# Substitutions in a minibinder against a Wzt C-terminal domain-containing protein

The target was a Wzt C-terminal domain-containing protein from a marine sediment metagenome, or possibly one domain of it.

Target sequence: MTFETGPYLKMACFCERVLREVDGVATVVRVIDRLTHTESKPDAPPEMPPVTYEMKLVIMLIPGEARGRHDLKIERELPSGIRDKPLGLTVQLEGGNRGANIVMDTKMTFPLEGLYWFNVYLDDVLLTKIPFQVLYQRISIPGVAPGAAP

Starting binder: SKTELVWTWTQKIGGKTYTVTLTQEIDDDDPDDVTYIVTVTDADGRSATFVYKDDDDTGKLRLLSKTFKDDDN

Computed backbone of the complex, before any changes:
């Protein structure tokens, strides 16, 4: 790898928090790759209802030769294979190994259980696919029927 | 009913920092029917909200409304 090319992805993940240290360095707290929605009520539905979840998305880039304004896109792919319309935003790259860090607060509805992908593009080139697993779990308590028993 | 994706980040324009919130409201019955709600908030709490829809004929976003909020300022 040389800094004569690029840009490169340094990291991309969902997490609970990002802390800015006193020296300006970022701390990523609790990297998240899954959500479990648990129902213990007798009337729990057999299919997961839509759930809303809040998390941070961190994307760190290494510009290499890239300078100026570039287009970052984030596309959610549902377990069904349907792709949402992507989010697009402009990022400023200063070249070399001077990282460009994007930290976003997200609040998302997950309509289905299953494996989601968050596809990250820079100037329409795919840099990575971030997996995010949504699990639905029904827990039965002895003597209490679940919501949808056949 | 609608699925929502909400993204919030900061952006520096002309030396000032703004908070940008973009909401994608996706129609559960038509995944191509997306409403975009963009709120830009400055450091003083003043904001502008823009609502867009995809324009199927042009492929561009069509502005539906523009609202300003001046919270006690």
């Amino acid at each position: 790898m040389t800094f004569e090319t690029g840009p490169y992805l340094k990291m991309a993940c969902f997490c609970e928090r990002v802390l800015r240290e006193v020296d300006g360095v970022a701390t990523v707290v609790r990297v998240i790759d899954r959500l479990t929605h648990t129902e213990s009520k007798p009337d729990a539905p057999p299919e997961m209802p839509p759930v809303t979840y809040e998390m941070k998305l961190v994307i760190m880039l290494i510009p290499g030769e890239a300078r100026g304004r570039h287009d970052l896109k984030i596309e959610r792919e549902l377990p069904s294979g349907i792709r949402d319309k992507p989010l697009g935003l402009t990022v400023q790259l200063e070249g070399g190994n001077r990282g460009a860090n994007i930290v976003m607060d997200t609040k998302m509805t997950f309509p289905l259980e299953g494996l989601y992908w968050f596809n990250v593009y820079l100037d329409d080139v795919l840099l990575t696919k971030i997996p995010f697993q949504v699990l639905y779990q029904r827990i039965s308590i002895p003597g209490v029927a679940p919501g949808a028993a056949p | 009913s609608k699925t929502e994706l909400v993204w919030t980040w900061t952006q520096k324009i002309g030396g000032k920092t703004y908070t940008v919130t973009l909401t994608q409201e996706i129609d559960d019955d038509d995944p191509d029917d997306v409403t975009y709600i963009v709120t830009v908030t400055d450091a003083d709490g003043r904001s502008a909200t823009f609502v867009y829809k995809d324009d199927d004929d042009t492929g561009k976003l069509r502005l539906l409304s523009k609202t300003f909020k001046d919270d006690d300022n």

All structures and binding outcomes here were predicted by computer, not measured.

## Design 1: W9F and L22H

Swapped into the starting binder, W9F and L22H severely impaired predicted binding. Binder Trp9, on the first strand, had rested against target Leu87, Leu89 and Met104, and binder Leu22, on the second, also met Leu87. The variant could not be placed reliably. A smaller ring and a polar histidine may have covered this greasy patch poorly, though their effects were not separated. The starting binder remained the incumbent, the best design so far.

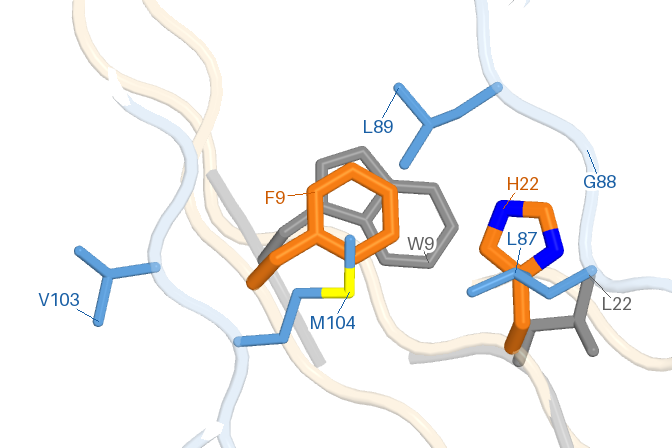
W9F and L22H near target Leu87, Leu89 and Met104, with old side chains gray, new ones orange and target residues blue. In every panel, a dashed line is a polar contact in that particular model; some don't hold up in repeat predictions, and the text doesn't count them.

## Design 2: L5Y

With the incumbent as reference, L5Y came out far worse in the prediction. Binder Leu5, on the first strand, had nestled against target Arg76 and Met108, whereas the tyrosine variant had no convincing binding mode. The site probably could not accommodate a long, rigid ring with a hydroxyl at its tip.

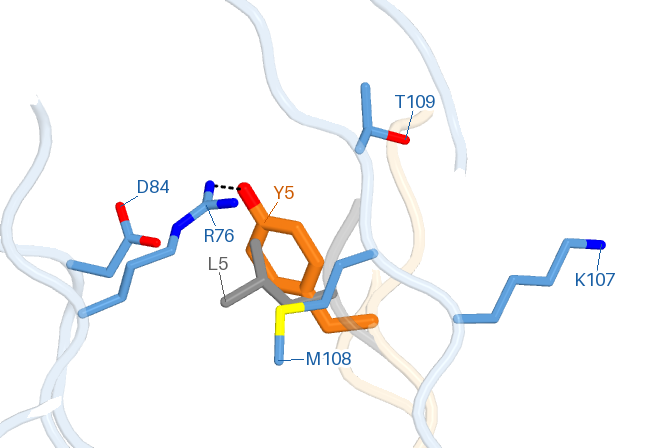
L5Y beside target Arg76, Asp84 and Met108.

## Design 3: E4H and W9V

Checked in silico, E4H with W9V looked like a major downgrade. Binder Glu4 had hydrogen-bonded to target Thr109, backbone to backbone, which histidine could in principle also do. Valine, however, offers much less surface than binder Trp9 had laid over target Leu87, Leu89 and Met104. That made W9V the likelier cause, but there was no trustworthy complex to confirm it.

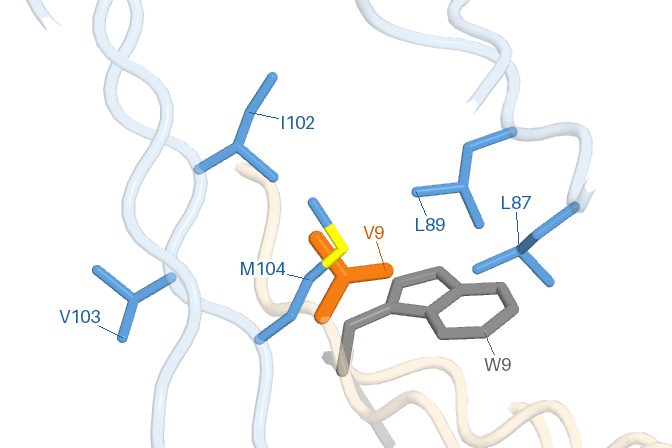
W9V with target Leu87, Leu89 and Met104.

## Design 4: T3H

The binder bearing T3H was predicted to stick to the target better than the incumbent, and replaced it. Early in the binder's first strand, histidine leaned on target Thr109 just as threonine had, while binder Asp32, in a loop, gained packing against target Lys85. The broader ring or a small shift of the binder may have helped.

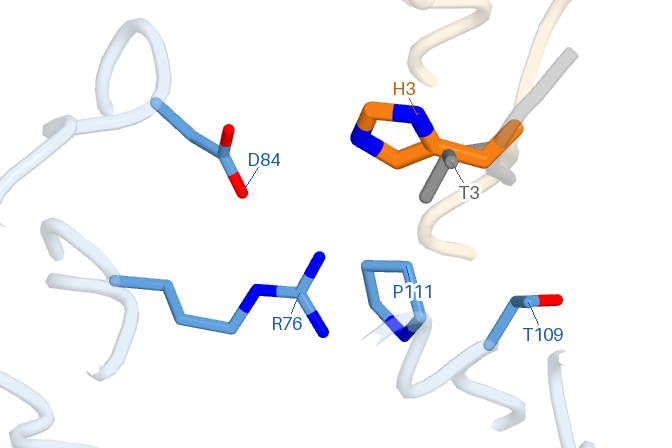
T3H near target Thr109 and Pro111.

## Design 5: W9F

W9F alone, compared with the incumbent, produced roughly equivalent computed binding and was not kept. Phenylalanine held on to target Leu89 and Met104 but lost Leu87, and binder Gln11 gained a hydrogen bond to the backbone of target Thr90. A smaller aromatic seemed sufficient here. This pointed to L22H, or the combination, as the trouble in Design 1, although that binder had also lacked His3.

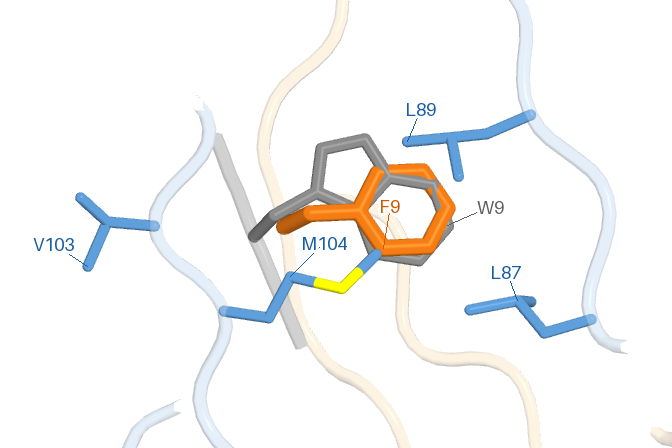
W9F alongside target Leu87, Leu89 and Met104.

## Design 6: D32Q and Y36E

Introducing D32Q and Y36E left predicted binding essentially unaltered, so the incumbent stayed. Binder Asp32 had packed against target Lys85 and formed a salt bridge with it, while glutamine made no lasting contact. Binder position 36, on the third strand, only grazed target Lys85 and Pro86 with either side chain. Binder Leu61 newly reached that lysine, perhaps offsetting the lost charge pair.

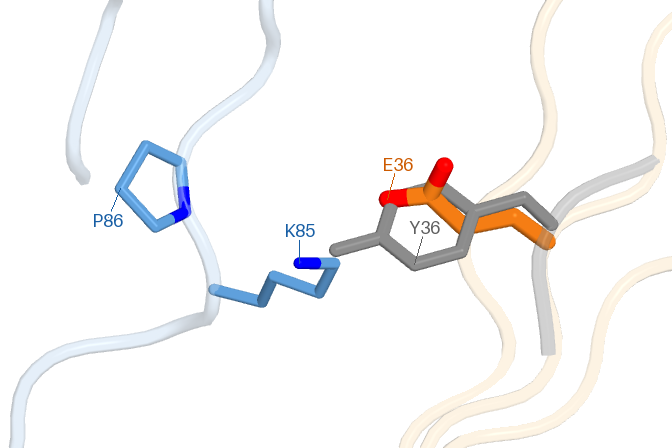
Y36E next to target Lys85 and Pro86.

## Design 7: W7D

Against the incumbent, W7D was computed to be far worse. Binder Trp7, in the middle of the first strand, had sat among target Ile74, Leu87, Met104, Thr106 and Met108. With aspartate, no dependable bound arrangement emerged. A short, charged side chain would leave this mostly hydrophobic site unfilled and be costly to pull out of water, which probably explained the loss.

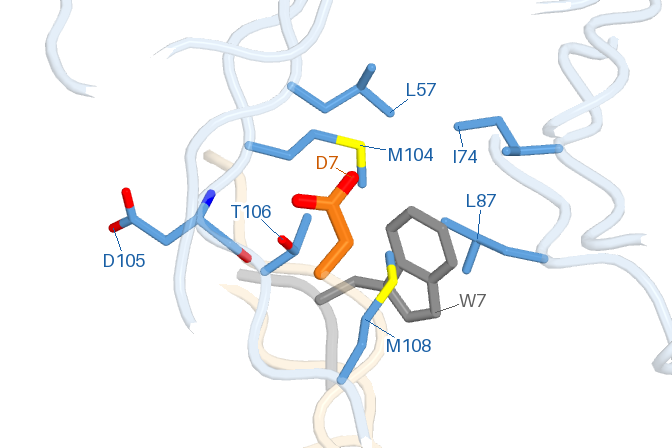
W7D, laid onto the earlier design's pose, among target Ile74, Leu87, Met104, Thr106 and Met108.

## Design 8: E4Q and L22F

In the modelling, E4Q with L22F looked like an upgrade, and both were carried forward. Binder Gln4 kept the backbone hydrogen bond to target Thr109, and binder Phe22 lay against target Leu87 as leucine had. Elsewhere, binder Trp7 reached target Phe118, while binder Asp54 lost its salt bridge to target Lys85. Better seating of the tryptophan may have contributed, but neither substitution could be credited alone.

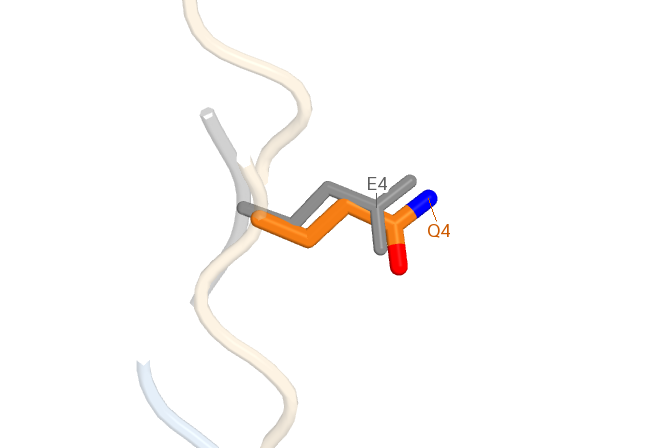
E4Q, with no target residue close enough to be drawn.

## Design 9: D54P

The binder carrying D54P was expected to hold the target less well than the incumbent. Binder Asp54, on the fourth strand, had only brushed target Lys85, and proline made no persistent contact, so little was lost directly. Proline lacks a backbone NH and fits strands poorly, so it may have distorted the binder's own sheet.

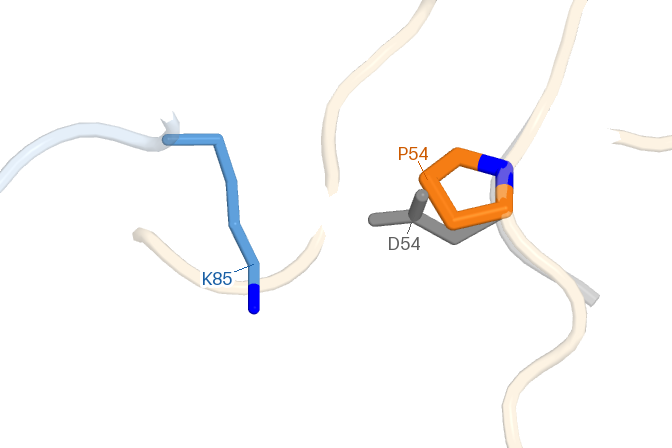
D54P near target Lys85.

## Design 10: F22Y

Relative to the incumbent, F22Y gave looser predicted binding. Both rings rested on target Leu87, so the contacts did not explain the difference. Tyrosine adds only a hydroxyl, and a polar group may have been unwelcome in these hydrophobic surroundings, as was suspected for histidine at the same position.

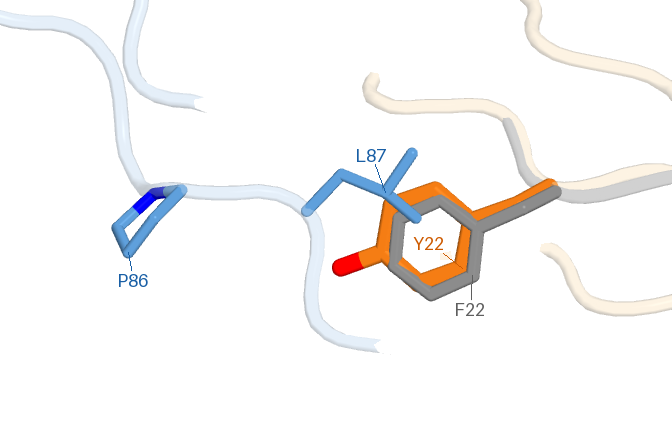
F22Y beside target Pro86 and Leu87.

## Design 11: Q4W and V6E

Placed in the incumbent, Q4W and V6E weakened modelled binding. Both binder positions kept their backbone pairing, with target Thr109 and Lys107 respectively. Binder Trp4 even added a hydrogen bond to that threonine, and binder Asp54 regained its salt bridge to target Lys85, so the contacts gave no clear reason for the decline. Binder Glu6 lay against target Lys107 without forming a salt bridge, and may have supported the strand less well than valine.

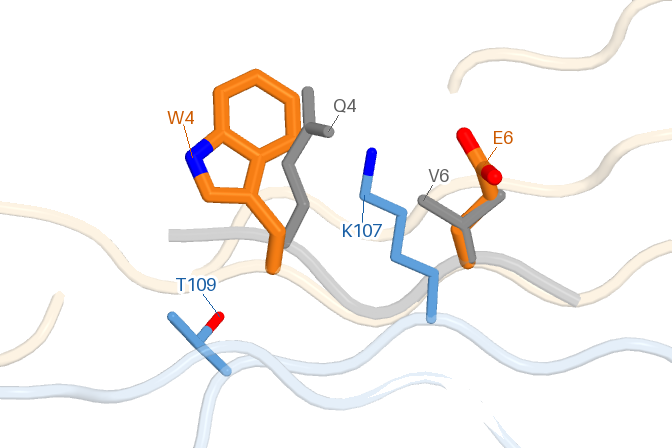
Q4W and V6E with target Lys107 and Thr109.

## Design 12: D32E

D32E came out about level with the incumbent in the prediction and was not adopted. In the binder's loop, glutamate preserved the salt bridge to target Lys85 but gave up aspartate's packing against it. The length of the acidic side chain seemed to matter little.

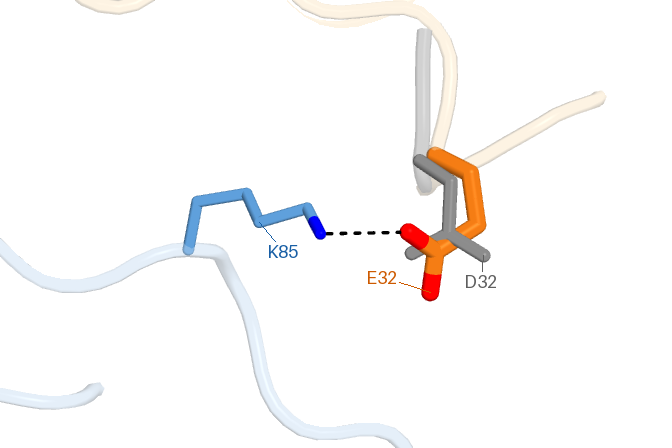
D32E alongside target Lys85.

## Design 13: I26A

Evaluated computationally, I26A looked like a steep downgrade. Binder Ile26, on the second strand, had pressed against target Asp84, whereas alanine had no stable contact. In the nearby binder loop, Pro31 left target Ile82 and Asp32 lost its salt bridge to target Lys85. New contacts from binder His3, Gln4 and Leu5, to target Pro50, Thr109 and Asp84 respectively, did not compensate. Isoleucine's bulk probably held this part of the interface in position.

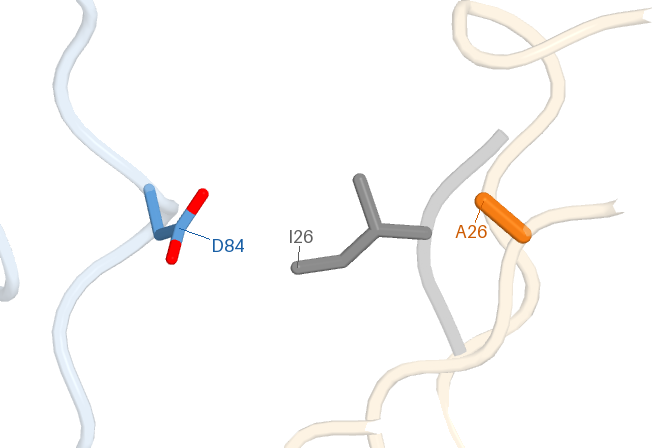
I26A next to target Asp84.

## Design 14: F22V and D54W

The binder with F22V and D54W was predicted to grip the target better, and became the incumbent. Binder Val22 still touched target Leu87 despite its smaller size. Binder Trp54 settled against target Lys85, which aspartate had hardly reached, and binder Tyr36 gained a hydrogen bond to the backbone of target Pro86. An indole can cover lysine's long aliphatic stem, and valine suits a strand, so either substitution or both may have helped.

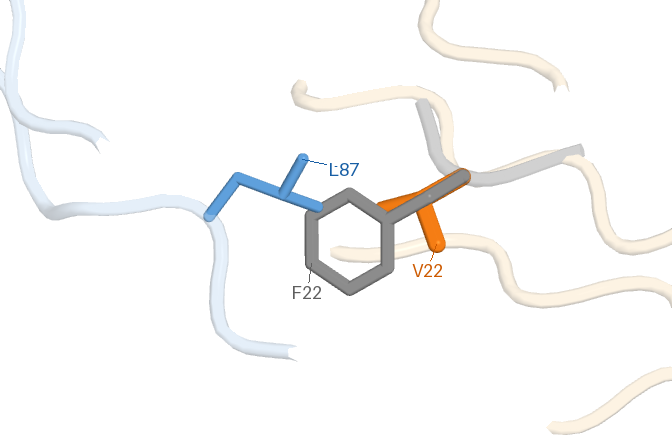
F22V beside target Leu87.

## Design 15: V6L and T8K

V6L and T8K produced much the same computed binding as the incumbent, and neither was retained. Binder positions 6 and 8 kept their backbone hydrogen bonds to target Lys107 and Asp105, respectively. Leucine added packing against Lys107, but the new lysine formed no salt bridge with Asp105. These positions appeared to work mainly through their backbones.

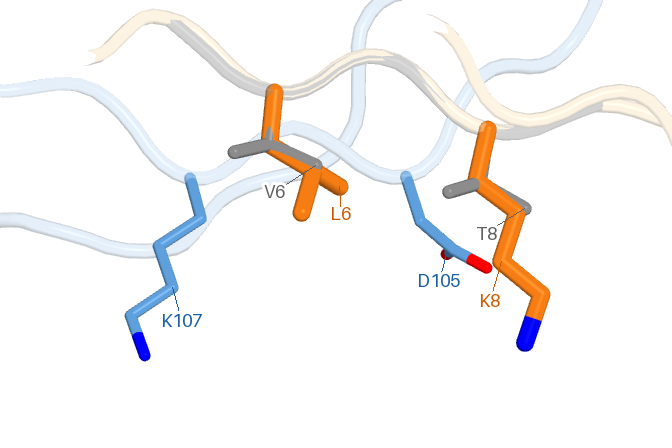
V6L and T8K near target Asp105 and Lys107.

## Design 16: L5I and Q11A

Swapping in L5I and Q11A made no real difference to predicted binding, and the incumbent stood. Binder Ile5 met target Arg76 and Met108 as leucine had, suggesting that this site accepted a similarly sized aliphatic group more readily than tyrosine. Alanine removed binder Gln11's hydrogen bond to target Thr90. Binder Trp7 also slipped away from target Phe118, while binder Gln4 added a hydrogen bond to target Thr109. These shifts were presumably minor or cancelled out.

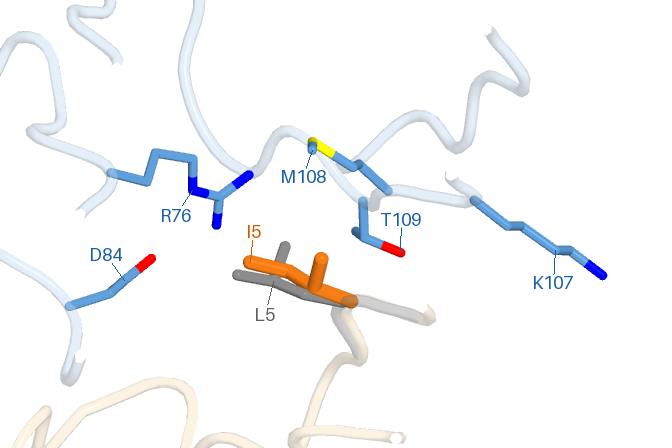
L5I with target Arg76, Asp84 and Met108.

## Design 17: H3V and W7L

In silico, H3V with W7L looked like a large step down. Binder Val3 scarcely reached target Thr109, and binder Leu7 kept target Leu87 and Thr106 but lost Ile74, Met108 and Phe118. Binder Leu5, Trp9 and Ile26 came away from target Arg76, Leu87 and Asp84, respectively, and new hydrogen bonds from binder Gln4 and Tyr36 did not rescue the design. Together with W7D, this suggested that position 7 needed size as well as hydrophobicity, though H3V may have shared the blame.

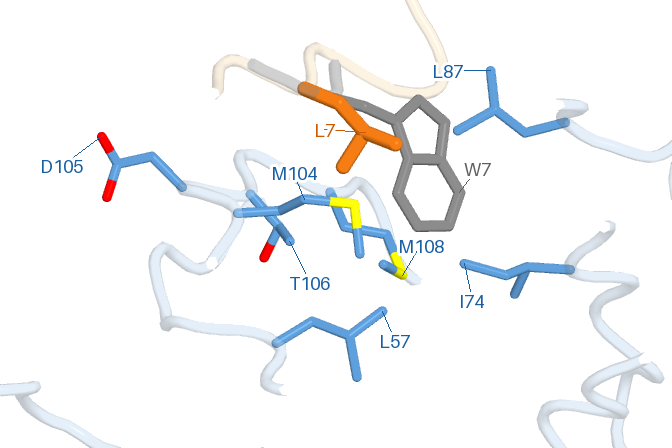
W7L among target Ile74, Leu87, Thr106 and Met108.

## Design 18: Q4Y and Q24F

The binder bearing Q4Y and Q24F was predicted to bind less well than the incumbent. Binder Tyr4 kept the backbone pairing with target Thr109. On the second strand, binder Phe24 traded glutamine's hydrogen bond to the backbone of target Lys85 for packing against target Pro86 and Leu87. Binder Val34 also lost contact with that lysine, and binder Tyr36 lost its hydrogen bond to that proline. Nonpolar contact may have been a poor exchange for those bonds, although Q4Y could also have contributed.

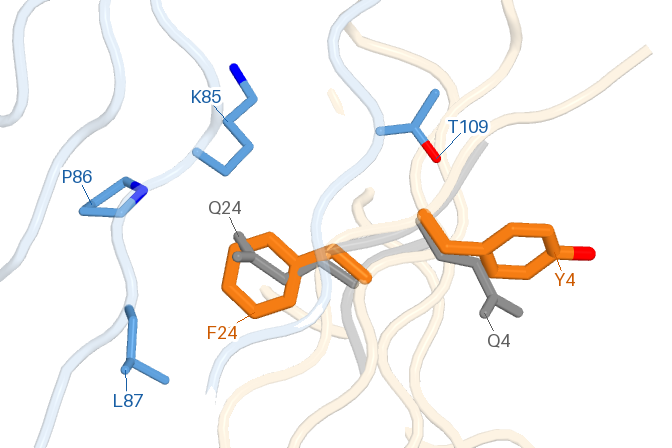
Q24F and Q4Y with target Lys85, Pro86, Leu87 and Thr109.

## What this target wants from a binder

The best binder overall was Design 14, which differed from the start by T3H, E4Q, L22V and D54W. It was predicted to bind far better than the start, with a confidently modelled interface.

Final binder: SKHQLVWTWTQKIGGKTYTVTVTQEIDDDDPDDVTYIVTVTDADGRSATFVYKWDDDTGKLRLLSKTFKDDDN

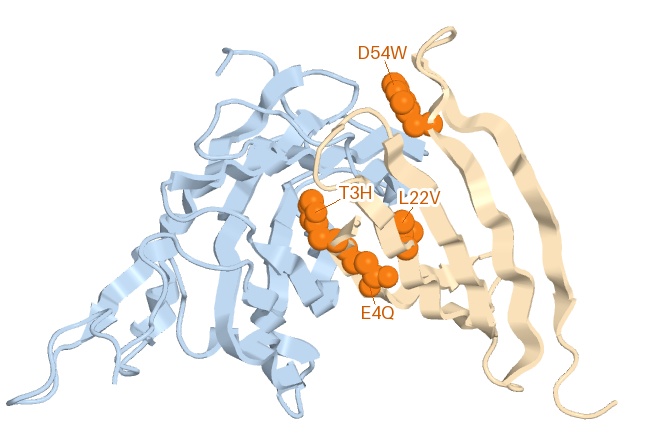
The whole final complex, with the target pale blue, the binder pale orange and the side chains that differ from the start as orange spheres.

The predictions favored a first strand paired with the target's strand, with binder positions 4, 6 and 8 bonded backbone to backbone with target Thr109, Lys107 and Asp105. Placing opposite charges across from Lys107 or Asp105 brought no benefit in the pairs tried, and both designs with tryptophan or tyrosine at binder position 4 fared worse, each alongside another substitution.

The intervening side chains appeared to carry the hydrophobic interface. The models preferred tryptophan at binder position 7, leucine or isoleucine over tyrosine at 5, and tryptophan or phenylalanine at 9. Histidine improved on threonine at 3. On the binder's second strand, they favored a nonpolar residue at 22 against target Leu87, a bulky isoleucine at 26, and probably a hydrogen-bonding glutamine at 24. Around target Lys85, the best design placed binder Asp32, Val34, Tyr36 and Trp54, although the salt bridge there seemed replaceable.

The predictions argued against shrinking binder Trp7 or Ile26, adding polarity at position 22, and putting proline in the strand at 54.